The target is a DUF177 domain-containing protein from an Acholeplasmataceae bacterium.

Target sequence: MKWSLQQLHKHNGKPFSFSGTFNFEKEIENISDILGISEVEVEGIGRNVFEDDFKFDLHIRATLTLEDARTLEPVLYPLDLEVSEVFSTNPDNADAYFVEKNTIDLRPLVWECILLEKPMRIVKEEVTDN

Starting nanobody, numbered sequentially along the chain: QVQLVESGGGSVQAGGSLRLSCAASGSSILLGAMGWYRQAPGKQRELVAAIRLLGRTNYADFVKGRFTISRDNAKNTVYLQMNSLKPEDTAVYYCKARRIEIKGKEDKYAYWGQGTQVTVSS

Co-folded model of the target and the binder:
Amino acid sequence: MKWSLQQLHKHNGKPFSFSGTFNFEKEIENISDILGISEVEVEGIGRNVFEDDFKFDLHIRATLTLEDARTLEPVLYPLDLEVSEVFSTNPDNADAYFVEKNTIDLRPLVWECILLEKPMRIVKEEVTDN
Amino acid sequence: QVQLVESGGGSVQAGGSLRLSCAASGSSILLGAMGWYRQAPGKQRELVAAIRLLGRTNYADFVKGRFTISRDNAKNTVYLQMNSLKPEDTAVYYCKARRIEIKGKEDKYAYWGQGTQVTVSS
Repeated sequence: MKWSLQQLHKHNGKPFSFSGTFNFEKEIENISDILGISEVEVEGIGRNVFEDDFKFDLHIRATLTLEDARTLEPVLYPLDLEVSEVFSTNPDNADAYFVEKNTIDLRPLVWECILLEKPMRIVKEEVTDN
Repeated sequence: QVQLVESGGGSVQAGGSLRLSCAASGSSILLGAMGWYRQAPGKQRELVAAIRLLGRTNYADFVKGRFTISRDNAKNTVYLQMNSLKPEDTAVYYCKARRIEIKGKEDKYAYWGQGTQVTVSS
């Protein structure tokens, strides 16, 4: 899910759909409370909204395996997110994802979304054996 | 609820340096983008620099390598190192933080600090 601006402009302002998967297993190797991550499924629609600005609406699905903060046991944490972001070549548009080298790559954005939605601390619903 | 607290502003002579800090507080929150804006009297607020969670940065053209933005994700803090300051850098500097827009989450997506004055004298 990576395009040059030239490729994107060939849609002549019409919305386009796409889908794919990302693997982030390398990225979690240095994150101690993430024990595992499924393949990340992405479906999306992109569109040109102004000059070289493109809006992407993404549906991101994955499952994290996290460490329970109390028991240290694995906990499955499903993610099902619908996100929107604008990519722009305009450095003055700080509300947009800045485009470098006239290329839009969704991989870093998808990883940011996963990290932002991961809880900093998770505790599985308590099961009492007493 | 996110609160942004700026520090590090003040007065300095032209050619001097200042380091601004902005700490974000709030339960269990990481912010997708953090950055600095400035507003001089009678002018519109303008971007100075922004940085994303994974370290990607962008700078306004007038910065010209004089300023460096960085962030410490463990402290939810963004910094602006300002070198070679000029009188035209005199302004109130505002921290801004932004979340990525997520459907069905009606939380506030943008947060602003109260601002810190930077004054650069000749």

All structures and binding effects described here are computed rather than measured.

What does L54Y do in the binder's CDR2? Predicted binding is sharply reduced. Leucine rests against P108, W111 and E112 on a target helix, but with tyrosine the model finds no reliable docked arrangement. The larger ring may not fit there. The starting nanobody remains the working design.

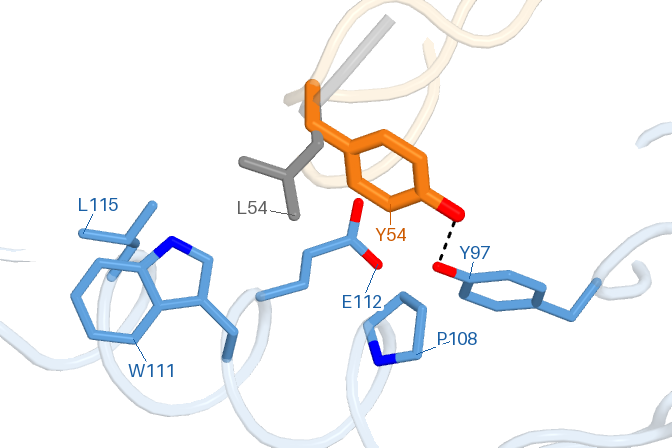
L54Y near target P108, W111 and E112, with the old side chain gray, the new one orange and target residues blue. These views use one predicted model apiece and draw its polar contacts as dashes; the text follows the consensus of the predictions, so the two can differ.

How does N58H+Y59N fare, further along CDR2? The calculation disfavors it, and it is dropped. Histidine still touches target P91 and F98 but lacks asparagine's hydrogen bond to the P91 backbone, while position 59 loses its faint contact with P91. The missing bond is a plausible cause, though either replacement could contribute.

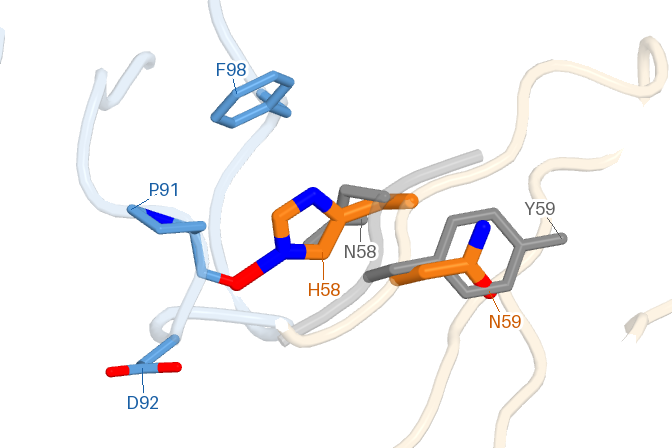
N58H+Y59N with target P91, D92 and F98.

What about L31I+L53I+E101I, one replacement in each CDR? This variant is far less likely to bind, by the model, and is set aside. Originally L31 grazes target L116, L53 lies against E112, L115 and L116, and E101 pairs backbones with S84. No dependable complex emerges afterward, so the responsible isoleucine cannot be identified.

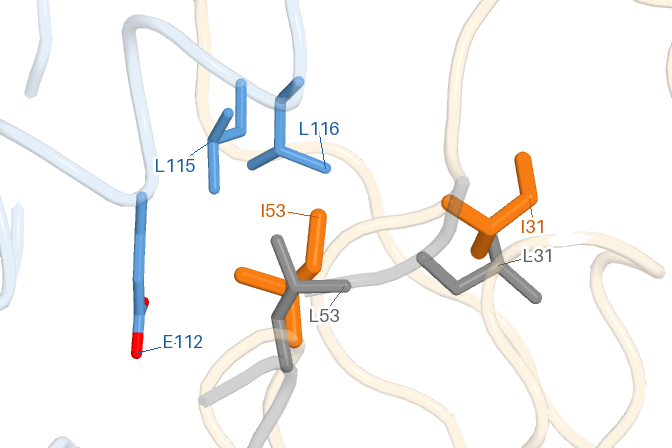
L53I and L31I with target E112, L115 and L116.

Does E101P+K105R in CDR3 make a difference? Predicted binding is essentially unchanged, and the working design stays. Proline keeps the backbone hydrogen bond to target S84, suggesting that the glutamate side chain is dispensable. Arginine turns a marginal contact with target E117 into a salt bridge, but binder R52 loses its bridge to E85, perhaps offsetting the gain.

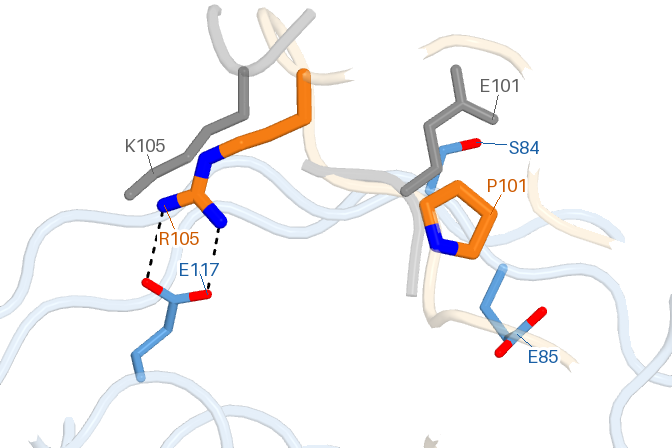
E101P+K105R with target S84, E85 and E117.

What follows from L31D+L54V? Predicted affinity is much lower, so neither replacement is kept. Aspartate puts a charge where leucine brushed target L116, and valine shortens the side chain that met P108, W111 and E112. Either could be costly, and the complex is too uncertain to tell.

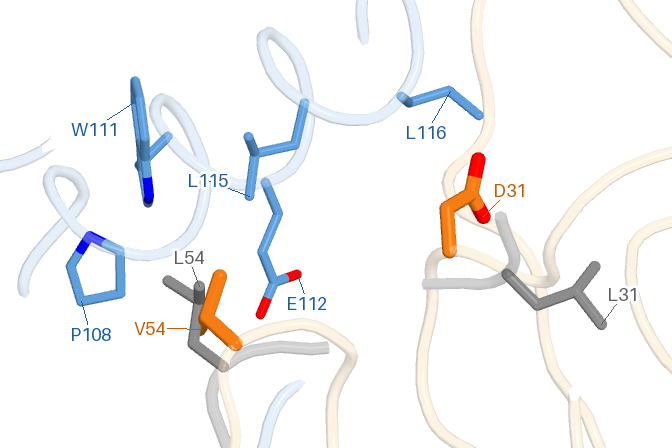
L31D+L54V with target P108, W111, E112, L115 and L116.

And R56N in CDR2? Predicted binding is improved, and this becomes the working design. Asparagine keeps arginine's contact with target Y97 and its hydrogen bond to the F98 backbone, while giving up the salt bridge to E100. That bridge is evidently unnecessary. A shorter side chain may cost less to hold in place, but the contacts alone do not explain the gain.

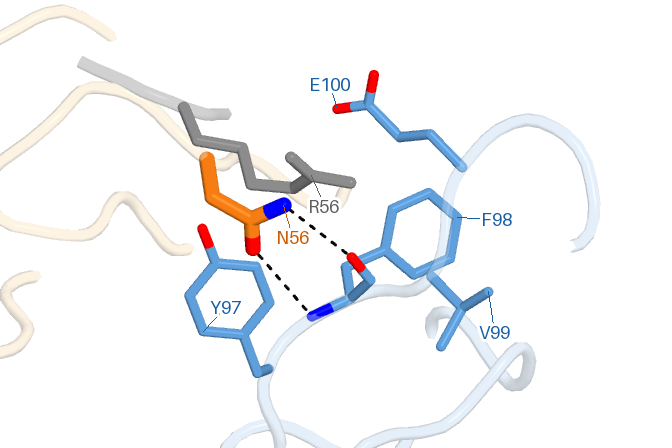
R56N with target Y97, F98 and E100.

What happens with L54M+N56Y? The calculation strongly disfavors the pair, and it is discarded. A longer, flexible methionine replaces the leucine beside target W111, and a bulky ring replaces the asparagine bonded to the F98 backbone. The binder no longer docks convincingly. Position 54 is a suspect again, though it has not changed alone.

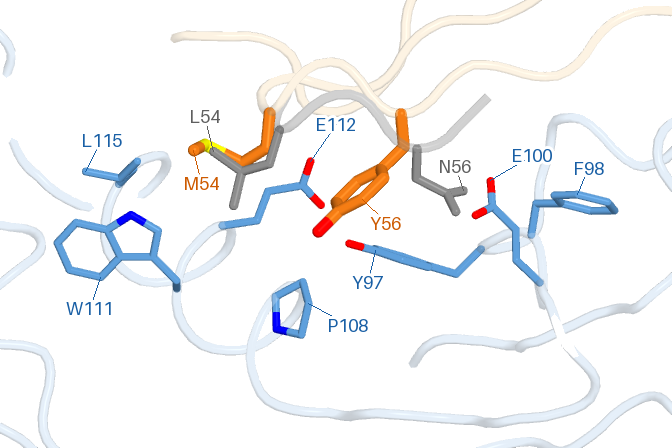
L54M+N56Y with target Y97, F98, P108 and W111.

Where does S28L+I100L lead? Predicted affinity is about the same, and the pair is not adopted. In CDR1, leucine only skims target M120, which serine contacted more fully. In CDR3, L100 keeps isoleucine's contacts with target C113 and L116 but not E112, and binder I102 loses touch with E117. Together these shifts appear to matter little.

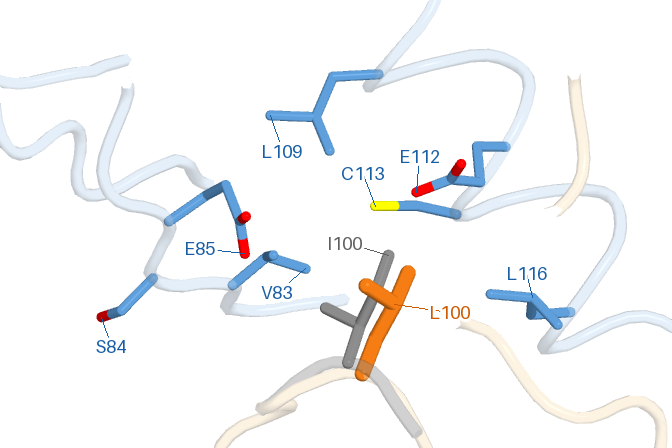
I100L with target E112, C113 and L116.

How does the model respond to R52K+L54A+N58L, all in CDR2? It finds binding far less likely, and the working design stands. Lysine replaces the arginine bridging target E85 and E112, alanine removes most of the side chain against W111, and leucine cannot make asparagine's hydrogen bond to P91. With no trustworthy complex, their effects cannot be separated.

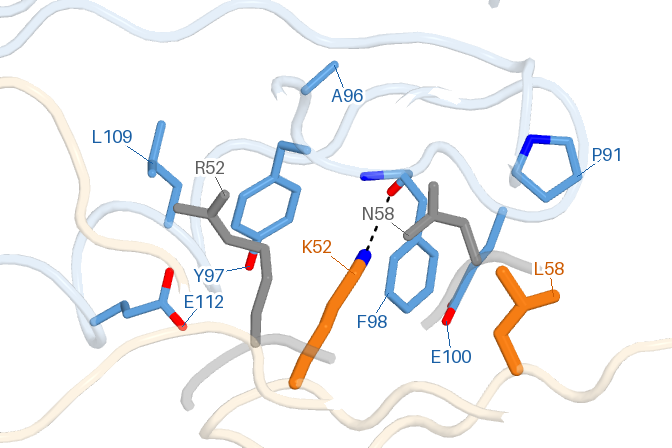
R52K and N58L with target P91, Y97, F98 and E112.

What does L53Y do by itself? It leaves predicted binding about where it was and is not carried forward. Tyrosine covers the same target residues as leucine, E112, L115 and L116, while binder S28 loses contact with M120. This part of the helix seems to have room for a ring without rewarding it.

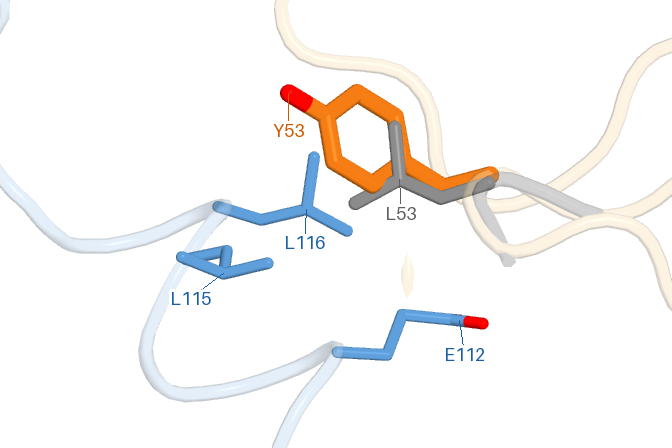
L53Y with target E112, L115 and L116.

And L30R+G32A+L53Y? Predicted affinity is higher, and all three enter the working design. L30 only brushed target L115 and L116, whereas R30 rests on L116 and hydrogen-bonds to the backbone of L115, L116 and K118. Arginine suits the end of a helix, where carbonyl oxygens are left exposed. A32 stays in slight contact with E112 and L116, and Y53 keeps leucine's partners. Since L53Y alone was neutral, R30 is the likeliest source of the gain, although it is never tested separately.

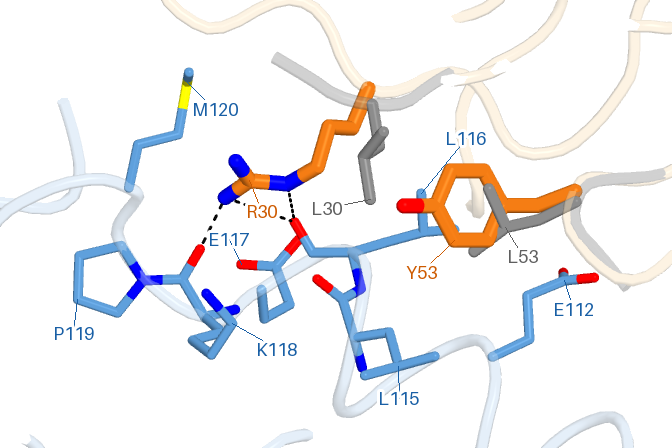
L53Y and L30R with target E112, L115, L116 and K118.

What comes of L31Y+L54N+N58Y? Predicted binding is greatly reduced, and the variant is left behind. Rings replace the leucine near target L116 and the asparagine bonded to P91, while a polar amide replaces the leucine against W111. Crowding or lost hydrophobic contact could be responsible, but no credible complex is available to decide.

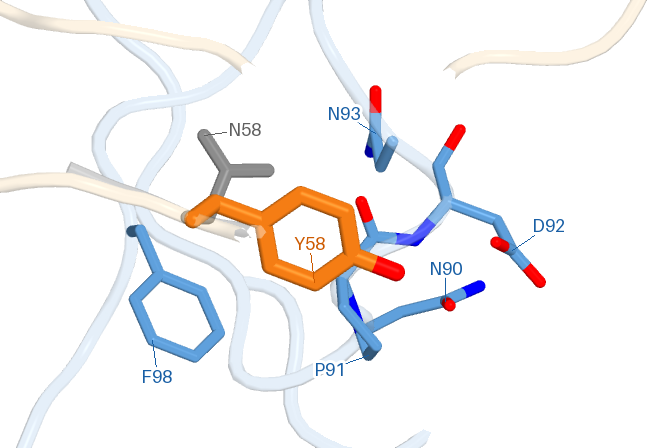
N58Y, laid onto the earlier design's pose, with target P91, D92 and F98.

Does I29L+I100L change anything? The calculation favors it, and it becomes the working design. Position 29 makes no consistent target contact before or after, and position 100 still meets C113 and L116. The gains lie elsewhere, as binder R30, R52 and L54 settle against target E117, E112 and L115, respectively. The loops may sit better on the helix, but neither replacement can take sole credit, especially as I100L was earlier part of a neutral pair.

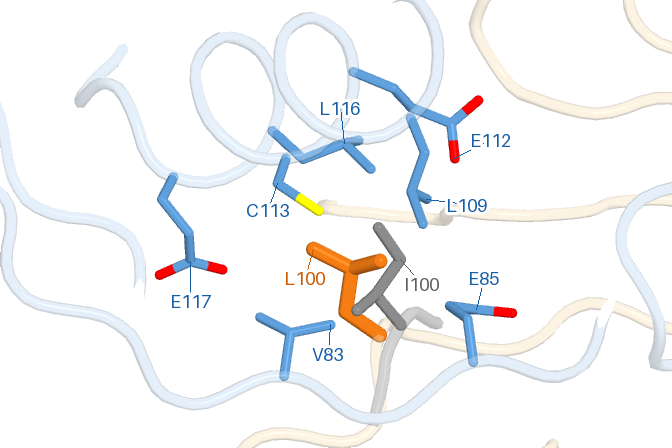
I100L with target C113, L116 and E117.

What about Y53A? Predicted affinity is lower, so tyrosine stays. Alanine still touches target E112 and L116 but no longer reaches L115. Binder N56 also loses its packing against F98, while L100 picks up V83. Since leucine and tyrosine performed alike here, the position probably needs enough bulk to cover L115.

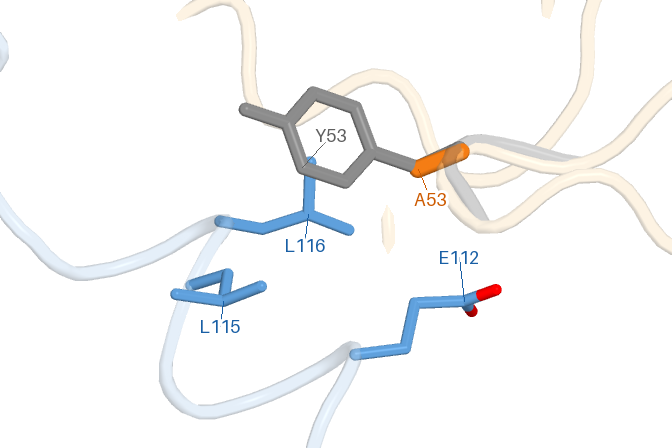
Y53A with target E112, L115 and L116.

How does A32F+R98H turn out? By the model it is much less likely to bind, and it is not kept. A32 sits at the edge of target E112 and L116, where a phenyl ring might crowd the interface. In CDR3, R98 forms salt bridges with target E85 and D95, which a shorter, mostly neutral histidine would struggle to maintain. The docking becomes unreliable, leaving both explanations open.

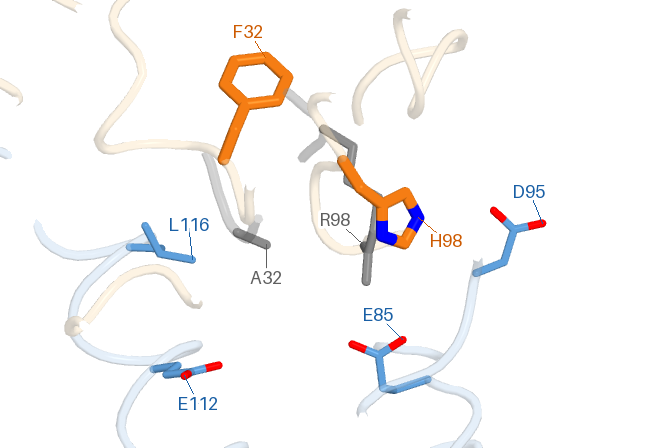
A32F+R98H with target E85, D95, E112 and L116.

What is the effect of N56F+K105R? Predicted binding is roughly unchanged, and the working design is retained. Phenylalanine gives up asparagine's contacts with target Y97 and F98, including the hydrogen bond, and leans on P108 instead, which may compensate. Arginine preserves the salt bridge that K105 now makes with E117. Position 56 can therefore accept a ring, hinting that L54M was the larger problem in L54M+N56Y.

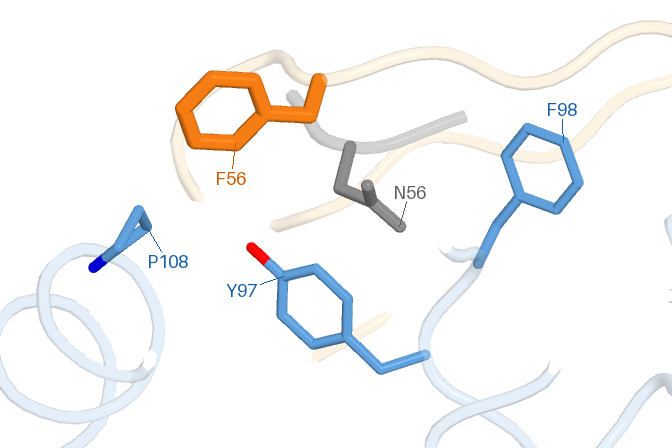
N56F with target Y97, F98 and P108.

The best design overall carries I29L+L30R+G32A+L53Y+R56N+I100L. Its predicted binding is greatly improved over the start, and its interface is modelled with confidence.

Final sequence: QVQLVESGGGSVQAGGSLRLSCAASGSSLRLAAMGWYRQAPGKQRELVAAIRYLGNTNYADFVKGRFTISRDNAKNTVYLQMNSLKPEDTAVYYCKARRLEIKGKEDKYAYWGQGTQVTVSS

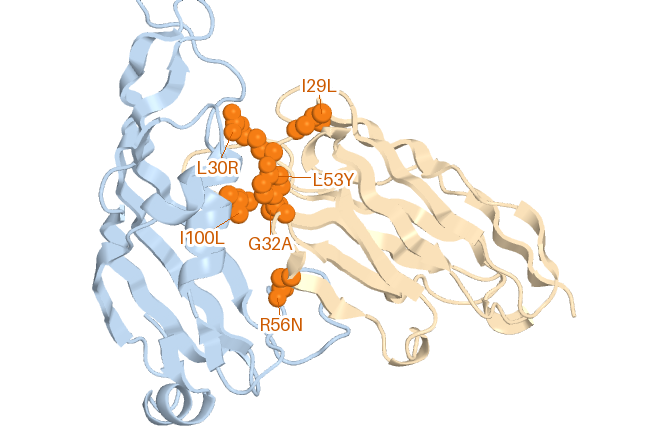
The whole final complex, with the target pale blue, the binder pale orange and side chains that differ from the start as orange spheres.

What, then, does this target want from a binder? The predictions favor hydrophobic cover for its helix from W111 to L116: leucine at binder position 54, a large side chain such as leucine or tyrosine at 53, and leucine or isoleucine at 100. They favor keeping positive charges opposite its acidic residues, with binder R52 facing E85 and E112, R98 facing E85 and D95, K96 facing D95, and lysine or arginine at 105 facing E117. Binder R30 suits the helix end, though in the final model it lies against L116 and E117 without its earlier hydrogen bonds.

Hydrogen bonds to the target backbone complete the interface. Binder N56 and N58 reach F98 and P91, with 56 the more tolerant position, while the main chain at 101 and 103 pairs with target S84 and E82.

The calculations argue against tyrosine at binder position 54 and alanine at 53. Every other variant that replaces L54 is also strongly disfavored, though each carries additional replacements. Changes to binder L31, R52, N58 or R98, and a bulky residue at 32, appear only in disfavored combinations, so they call for caution even though their individual costs are unknown.